A helix offers a binder little to enclose, and the loop beside it need not hold one shape. The site considered here, on a primosomal protein from Gammaproteobacteria, combines the two and mixes nonpolar side chains with acidic and hydroxyl groups. The chemical problem is to cover such a surface while repaying the cost of stripping water from it.

The target sequence is: MPHSHDDEHAQPASPLDNAPEDVKLAVDLIYLLESNEIDPRTALSALAMVKADLERKIAQPTTQEQG

The binder is a nanobody that starts as: QVQLVESGGGLVQAGDSLRLSCAASGRTGKTLFDGWFRQALGKEREFVAVIIWSSGVPYYTDSVKGRFTISRDNAKNTVYLQMNSLKPEDTAVYYCARLSIDRDPDSGEPTEYSYWGQGTQVTVSS

Predicted complex (target, then binder):
């Protein structure tokens, strides 16, 4: 029996919907890593890249917003 | 199939402590987090605390930081909420919740499951 199942994104229907934004995001990231069985060392390396990108964005905000 | 059962609620006075327990029965999949939520009469359910099951790292809503402590006991499959210095504003029905992943033994495909307890009443009189 073929069932086209769950088009749901890997975003959980988190019971934490009322939590602070950073808690919600952290929980969603942990869910993504766990659900895909990502090796913790690989995940940590990838997160270091994400961290560096975010730091760059915070330090160098874009000026493309014209009106 | 997992069932969550809260206990430890009751009527106390401001300044008192209570310890809530949430016992899980049945074991399917891998637990990712357990949390406590509360709902006061006429209000939406709000986040209180979460614990990441694997690491034991907790997070709290601001209004309970320093007063409430979430913890877990892996051997008993139980999560706790120690509530100290209780205030009338803490009056609510307290719910525990769990998010788990279960995998199809043949395909390995993950499925997310959310479970809620039935709630336990905490009433704090001034």
């Amino acid at each position: 029996m073929p069932h086209s199942h769950d088009d749901e994104h890997a975003q959980p229907a988190s019971p934490l919907d009322n939590a602070p934004e950073d808690v919600k995001l952290a929980v969603d990231l942990i869910y993504l890593l766990e659900s895909n069985e990502i090796d913790p060392r690989t995940a940590l390396s990838a997160l270091a890249m994400v961290k560096a990108d975010l730091e760059r964005k915070i330090a160098q905000p874009t000026t493309q917003e014209q009106g | 199939q997992v069932q969550l059962v809260e206990s430890g609620g009751g009527l106390v006075q401001a300044g008192d402590s209570l310890r809530l327990s949430c016992a899980a029965s049945g074991r399917t999949g891998k637990t990712l987090f357990d949390g406590w939520f509360r709902q006061a009469l006429g209000k939406e359910r709000e986040f209180v605390a979460v614990i990441i099951w694997s690491s034991g790292v907790p997070y709290y809503t601001d209004s309970v930081k320093g007063r409430f402590t979430i913890s877990r006991d892996n051997a008993k499959n139980t999560v706790y909420l120690q509530m100290n210095s209780l205030k009338p504003e803490d009056t609510a029905v307290y719910y525990c919740a769990r998010l788990s992943i279960d995998r199809d033994p043949d395909s390995g495909e993950p499925t997310e499951y959310s479970y809620w307890g039935q709630g336990t009443q905490v009433t704090v009189s001034s």

Residues are numbered sequentially along each chain, not by an antibody scheme. All structures and outcomes described here are computed predictions, untested by experiment.

The first candidate changes threonine 111 to serine and glutamate 112 to arginine in CDR3, the binder's third variable loop. Neither original residue has assignable contacts, since the starting design cannot be placed reliably on the target. So altered, the binder is predicted to bind about as before. Its placement remains uncertain, and neither substitution is kept.

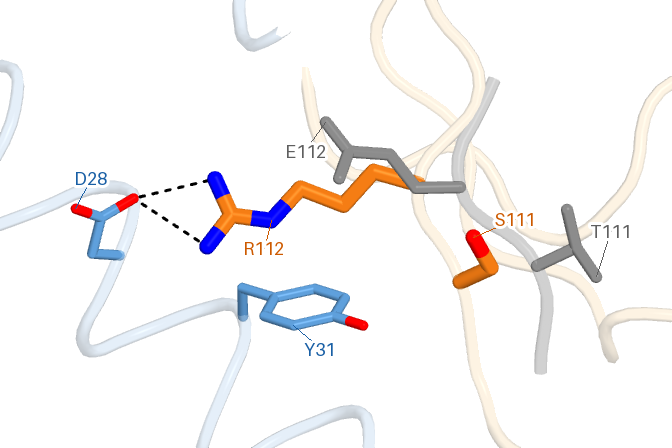
Threonine 111 to serine and glutamate 112 to arginine, with the old binder laid onto the new pose, old side chains in gray, new ones in orange and target Asp28 and Tyr31 in blue. In every panel, a dashed line is a polar contact in that particular model; the description keeps to bonds found in a majority of the models.

The next candidate changes leucine 32 to asparagine in CDR1, again with no original contacts to go on. Its computed affinity seems about the same as that of the starting design. The asparagine finds no lasting partner on the target, and leucine stays.

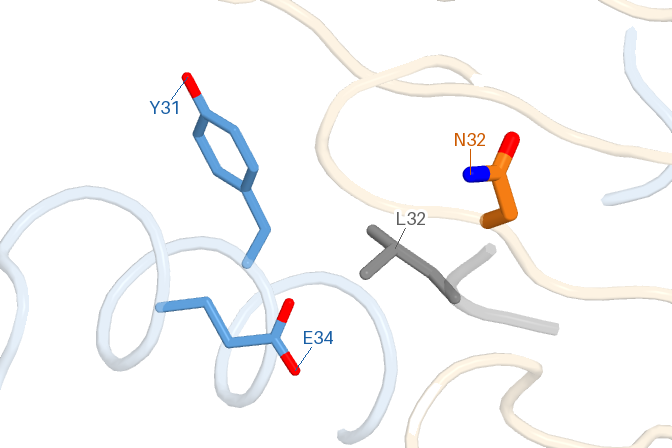
Leucine 32 to asparagine, with target Tyr31 and Glu34.

Phenylalanine 33 to tyrosine in CDR1 is then combined with threonine 111 to serine and tyrosine 113 to glutamate in CDR3, still on the unplaced starting design. With these substitutions, affinity is expected to increase, and the candidate becomes the best design so far. The binder now has a defined pose, with its Tyr33 against the target's Pro15, Leu16 and Val27. Its Ser111 only grazes target Tyr31, and Glu113 makes no consistent contact. A ring bridging loop and helix is a plausible cause, although the three effects cannot be separated.

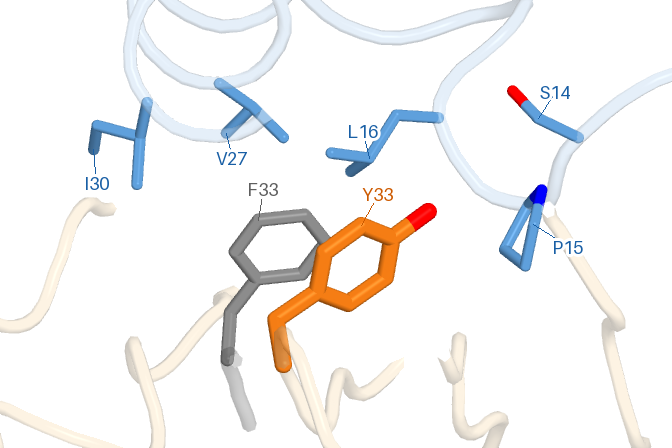
Phenylalanine 33 to tyrosine, with target Ser14, Pro15, Leu16, Val27 and Ile30.

On this background come valine 50 to glycine and isoleucine 52 to methionine in CDR2, with alanine 97 to phenylalanine in CDR3. The old residues rest on the target's Leu16, Ile30 and Pro15, respectively. The binder is now predicted to bind less readily, and the set is discarded. The pose becomes uncertain, perhaps because glycine removes packing or phenylalanine crowds a space suited to a methyl group.

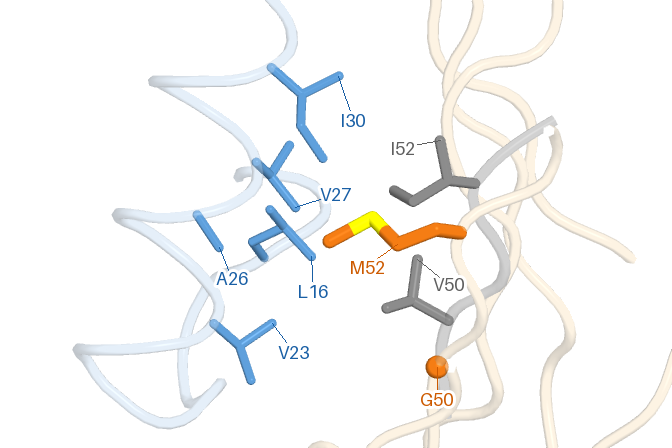
Valine 50 to glycine and isoleucine 52 to methionine, with target Leu16, Val23, Ala26, Val27 and Ile30.

Another candidate joins lysine 30 to serine, tyrosine 33 to phenylalanine and glutamate 112 to arginine. The lysine, in CDR1, forms a salt bridge with target Glu34, the tyrosine spans loop and helix, and the glutamate lies against target Tyr31. Predicted affinity is lower than that of the best design so far. No reliable placement survives. Losing the salt bridge or the tyrosine hydroxyl could be responsible, but neither loss is tested alone.

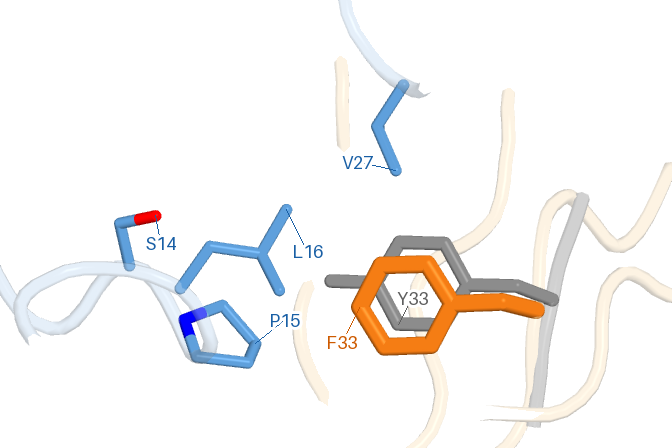
Tyrosine 33 to phenylalanine, with target Ser14, Pro15, Leu16 and Val27.

Serine 100 to aspartate alters a CDR3 residue with no persistent target contact. Modelled affinity increases, and the substitution is carried forward. The aspartate has no regular partner on the target either, so the contacts do not explain the gain.

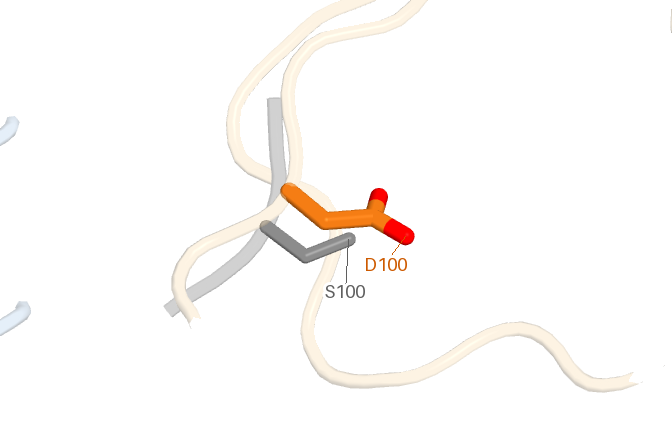
Serine 100 to aspartate, with no target residue near enough to draw.

Leucine 32 to glutamine replaces a side chain that sits against the target's Ile30 and Tyr31. With glutamine, the binder is expected to bind less readily. The new residue keeps only Tyr31, the pose shifts, and the binder's Arg103, Pro110 and Glu112 lose their contacts with target Ser35 or Tyr31. The nonpolar leucine may therefore help seat CDR3 as well as CDR1.

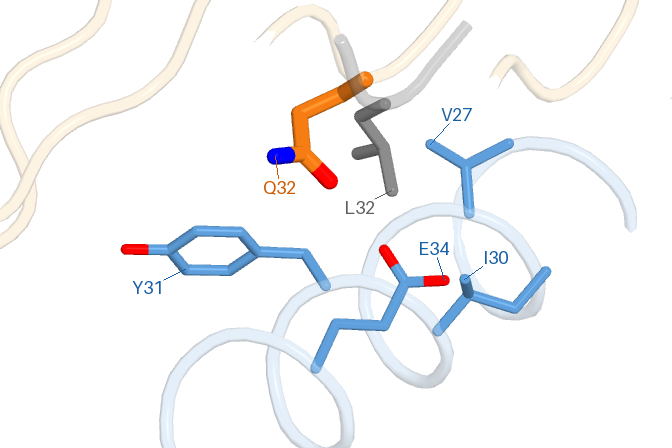
Leucine 32 to glutamine, with target Val27, Ile30, Tyr31 and Glu34.

Proline 110 to glycine changes a CDR3 residue that leans on target Ser35. The candidate's predicted affinity appears lower. Glycine makes no stable contact, and its flexibility may also raise the cost of ordering the loop.

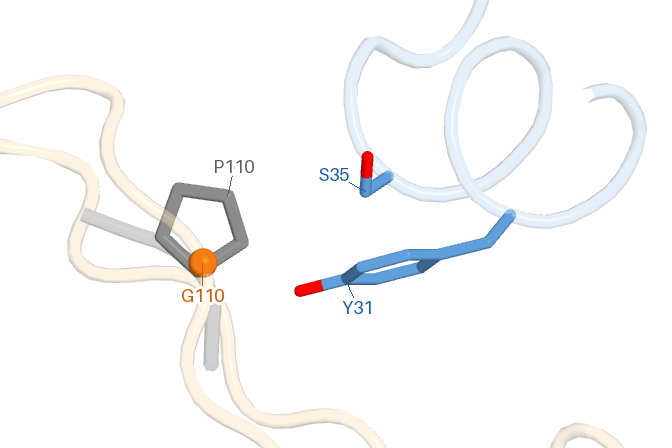
Proline 110 to glycine, with target Tyr31 and Ser35.

Tyrosine 33 to asparagine exchanges the ring lying on target Pro15, Leu16 and Val27 for a short amide. In this case affinity is expected to decrease. Asparagine only brushes Leu16 and Val27, and is probably too small and polar for the space. The binder's Leu99 gains packing on target Pro15 and its Pro110 a backbone hydrogen bond to target Tyr31, without making up the difference.

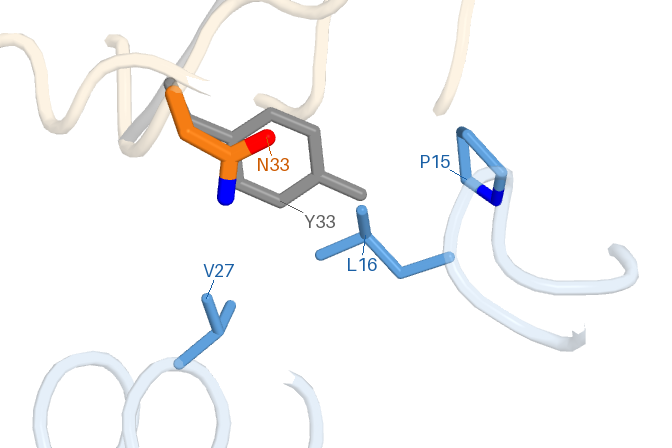
Tyrosine 33 to asparagine, with target Pro15, Leu16 and Val27.

Tyrosine 33 to valine offers the same target residues a small, branched hydrocarbon. The resulting binder is predicted to bind less readily. Valine reaches only Val27, and although binder Leu99 meets target Pro15 and Leu16, the framework's Phe47 loses Leu16. Nonpolar character alone seems insufficient without the reach of tyrosine, which is retained.

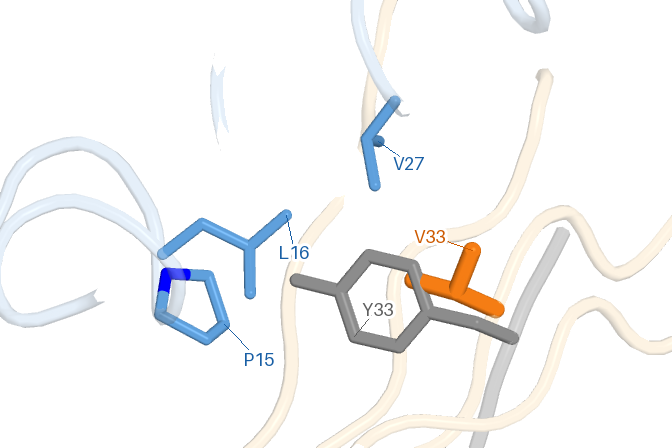
Tyrosine 33 to valine, with target Pro15, Leu16 and Val27.

Alanine 97 to proline alters the base of CDR3, where alanine touches target Pro15. Computed affinity is far lower than that of the best design so far. Proline keeps the same contact, so the cause may lie within the binder, where its ring and missing amide hydrogen could disturb the strand leading into the loop.

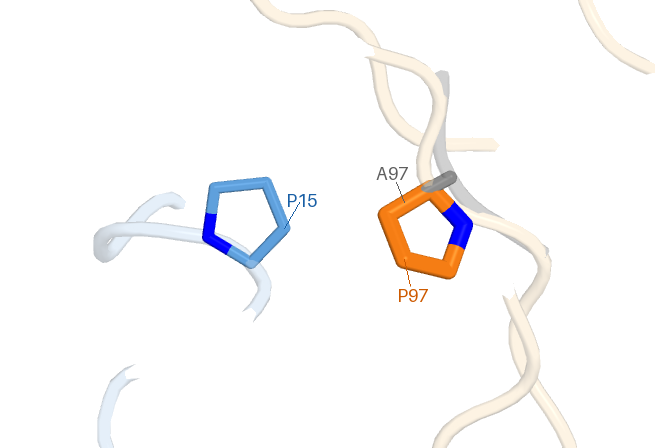
Alanine 97 to proline beside target Pro15, with the old binder laid onto the new pose.

In CDR2, valine 50 to proline is paired with tyrosine 59 to arginine. The valine at this stage lightly touches target Leu16 and Val23, while the tyrosine rests on Val23. With this pair, predicted affinity falls sharply. Proline skims Val23, and arginine keeps that residue while adding a salt bridge to target Asp22. However, the binder's Phe37 and Phe47 both lose Leu16, and Phe47 also loses Val23. Proline may distort the supporting strand, though its share is not isolated.

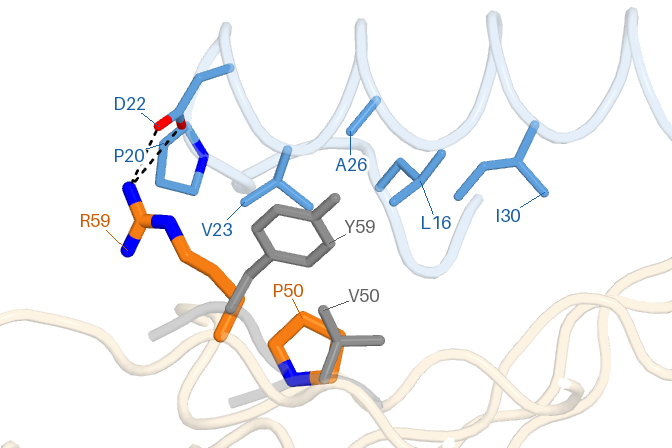
Valine 50 to proline and tyrosine 59 to arginine, with target residues including Leu16, Asp22 and Val23.

Leucine 99 to threonine changes a CDR3 residue in marginal contact with target Pro15. The binder is now predicted to bind more readily, and threonine is kept. Its own contact is just as marginal, but binder Lys30 settles against target Glu34, and the backbones of binder Pro110 and Ser111 hydrogen bond to target Tyr31. The benefit is probably indirect, arising from how the loop sits.

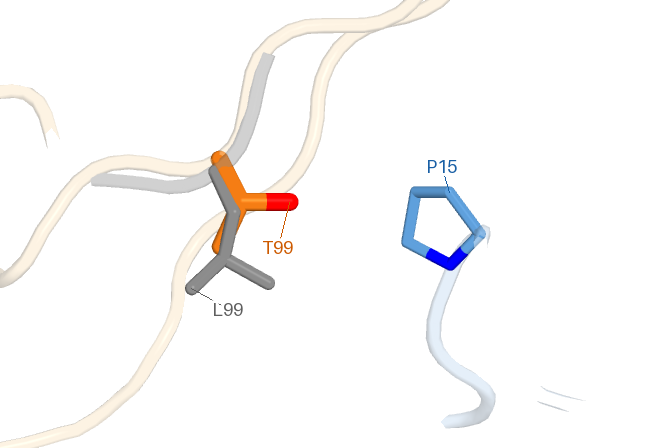
Leucine 99 to threonine, with target Pro15.

Lysine 30 to tryptophan and tyrosine 59 to phenylalanine replace residues lying against target Glu34 and Val23, respectively. The candidate's modelled affinity is higher, making it the best design so far. Tryptophan hydrogen bonds to Glu34, while phenylalanine extends across the target's Val23, Val27 and Ile30. A ring without a hydroxyl may suit this nonpolar face of the helix, but either substitution could supply the gain.

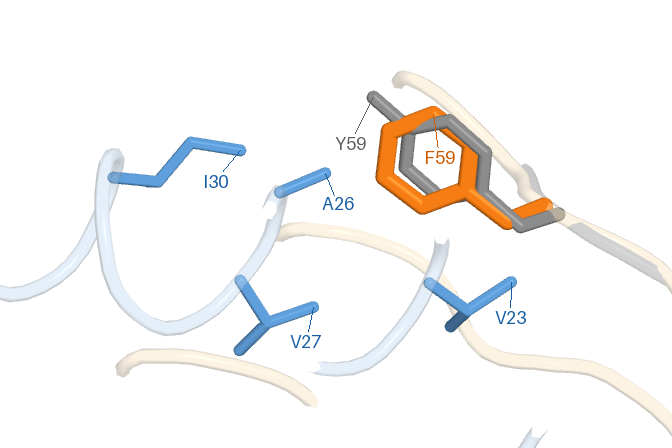
Tyrosine 59 to phenylalanine, with target Val23, Ala26, Val27 and Ile30.

Glutamate 112 to arginine is next made alone. The glutamate lies on target Tyr31, close to the like charge of target Asp28. With the charge reversed, affinity is expected to stay about level. Arginine keeps Tyr31 and forms a salt bridge with Asp28, an attraction perhaps offset by the cost of desolvating and ordering a long side chain. Glutamate remains.

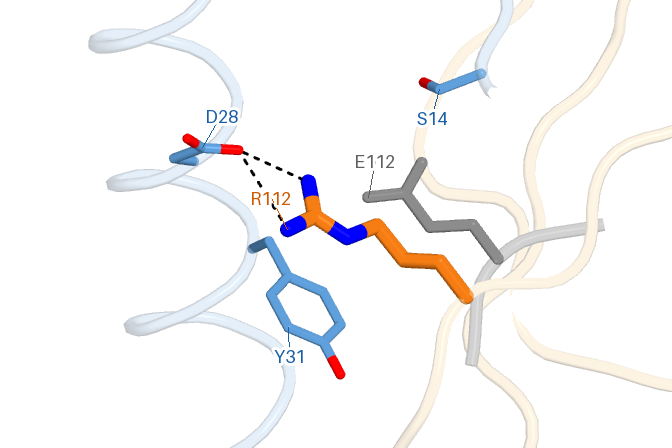
Glutamate 112 to arginine, with target Ser14, Asp28 and Tyr31.

Leucine 32 to tryptophan accompanies serine 114 to asparagine. The leucine covers target Ile30 and Tyr31, and the serine, in CDR3, touches target Pro15. Carrying both, the binder is predicted to bind less readily. Tryptophan meets target Val27 and Tyr31, and asparagine adds a hydrogen bond to the backbone of target Ala13. The pose shifts, creating other contacts but separating binder Ile101 from target Glu34 and Ser35, and binder Arg103 from Ser35. The bulky indole may be responsible, although it is not tested alone.

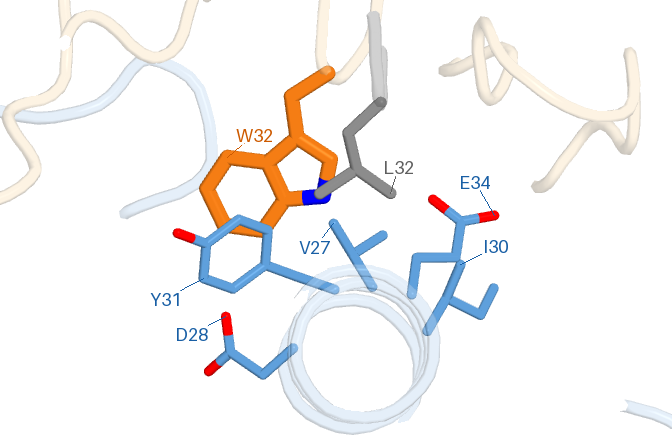
Leucine 32 to tryptophan, with target Val27, Asp28, Ile30, Tyr31 and Glu34.

Glutamate 112 to tyrosine puts a neutral ring where the acid adjoins target Asp28 and Tyr31. Here affinity is predicted to decrease. Tyrosine hydrogen bonds to Asp28 and keeps Tyr31, which binder Pro110 now also lies against. Yet binder Ser111 loses its hydrogen bond to Tyr31, and binder Leu32 and Ile101 part from target Ile30 and Glu34, respectively. Accommodating the ring seems to unsettle its neighbours.

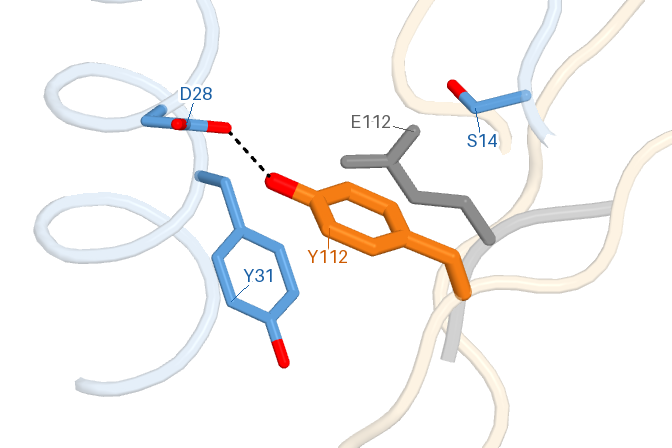
Glutamate 112 to tyrosine, with target Ser14, Asp28 and Tyr31.

Serine 111 to glycine changes a residue whose backbone hydrogen bonds to target Tyr31. Computed affinity seems about the same. The bond persists, as it needs no side chain, although binder Tyr33 loses touch with target Pro15. Serine is retained.

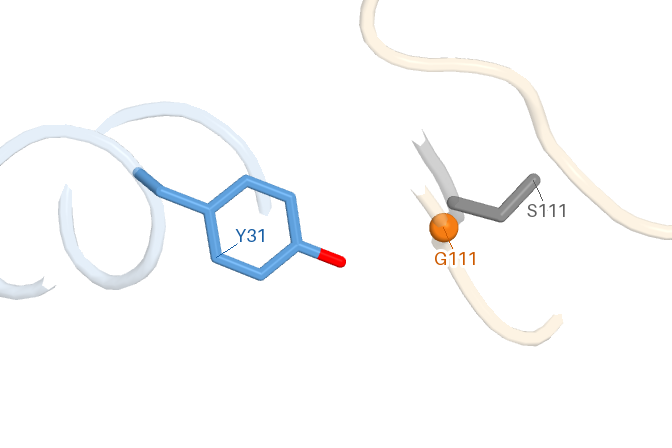
Serine 111 to glycine, with target Tyr31.

Arginine 103 to tyrosine replaces a CDR3 residue that hydrogen bonds to the backbone of target Ser35. The binder is predicted to bind much as before. Tyrosine makes the equivalent bond, suggesting that a donor matters more here than a charge, and arginine stays.

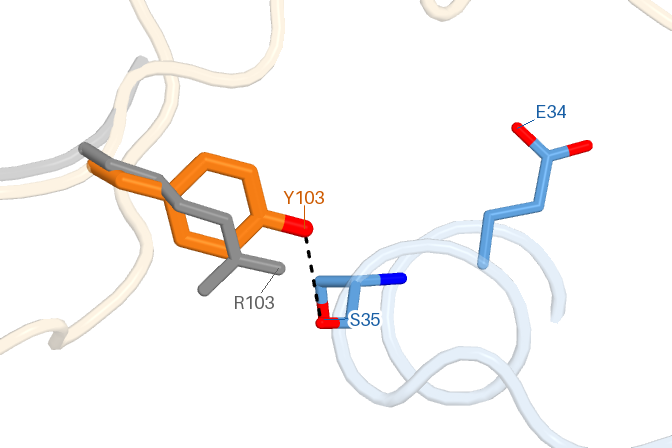
Arginine 103 to tyrosine, with target Glu34 and Ser35.

The best design overall differs from the start by Trp30, Tyr33, Phe59, Thr99, Asp100, Ser111 and Glu113. It is predicted to bind far better than the starting design, although confidence in its modelled interface is only moderate.

Its sequence is: QVQLVESGGGLVQAGDSLRLSCAASGRTGWTLYDGWFRQALGKEREFVAVIIWSSGVPFYTDSVKGRFTISRDNAKNTVYLQMNSLKPEDTAVYYCARTDIDRDPDSGEPSEESYWGQGTQVTVSS

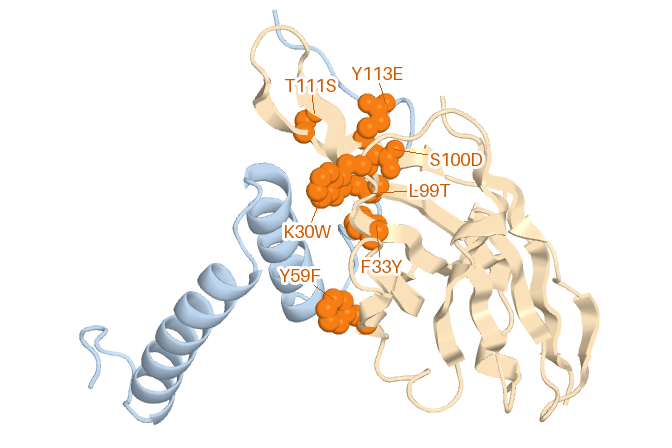
The whole final complex, with the target in pale blue, the binder in pale orange and side chains that differ from the start as orange spheres.

The predictions favor a binder that covers the target's nonpolar surface from Pro15 and Leu16 through Val23, Val27 and Ile30. The binder's Tyr33 bridges loop and helix, where asparagine and valine fall short. Its Phe37, Phe47, Trp116 and small Ala97 meet the loop, while its Phe59, Ile52 and medium-sized Leu32 follow the helix. At the polar end, the favored design supplies hydrogen bonds from Trp30 and Ser54 to target Glu34, from the backbone at 110 and 111 to target Tyr31, and from a donor at 103 to target Ser35, with binder Ile101 packed alongside. Threonine at 99 and aspartate at 100 are preferred despite little or no direct contact.

The predictions disfavor glutamine at binder position 32, proline at 97, glycine at 110 and tyrosine at 112, and, less certainly, tryptophan at 32 and glycine or proline at 50. An added salt bridge or hydrogen bond is no assurance of higher predicted affinity, particularly when existing packing is lost along the way.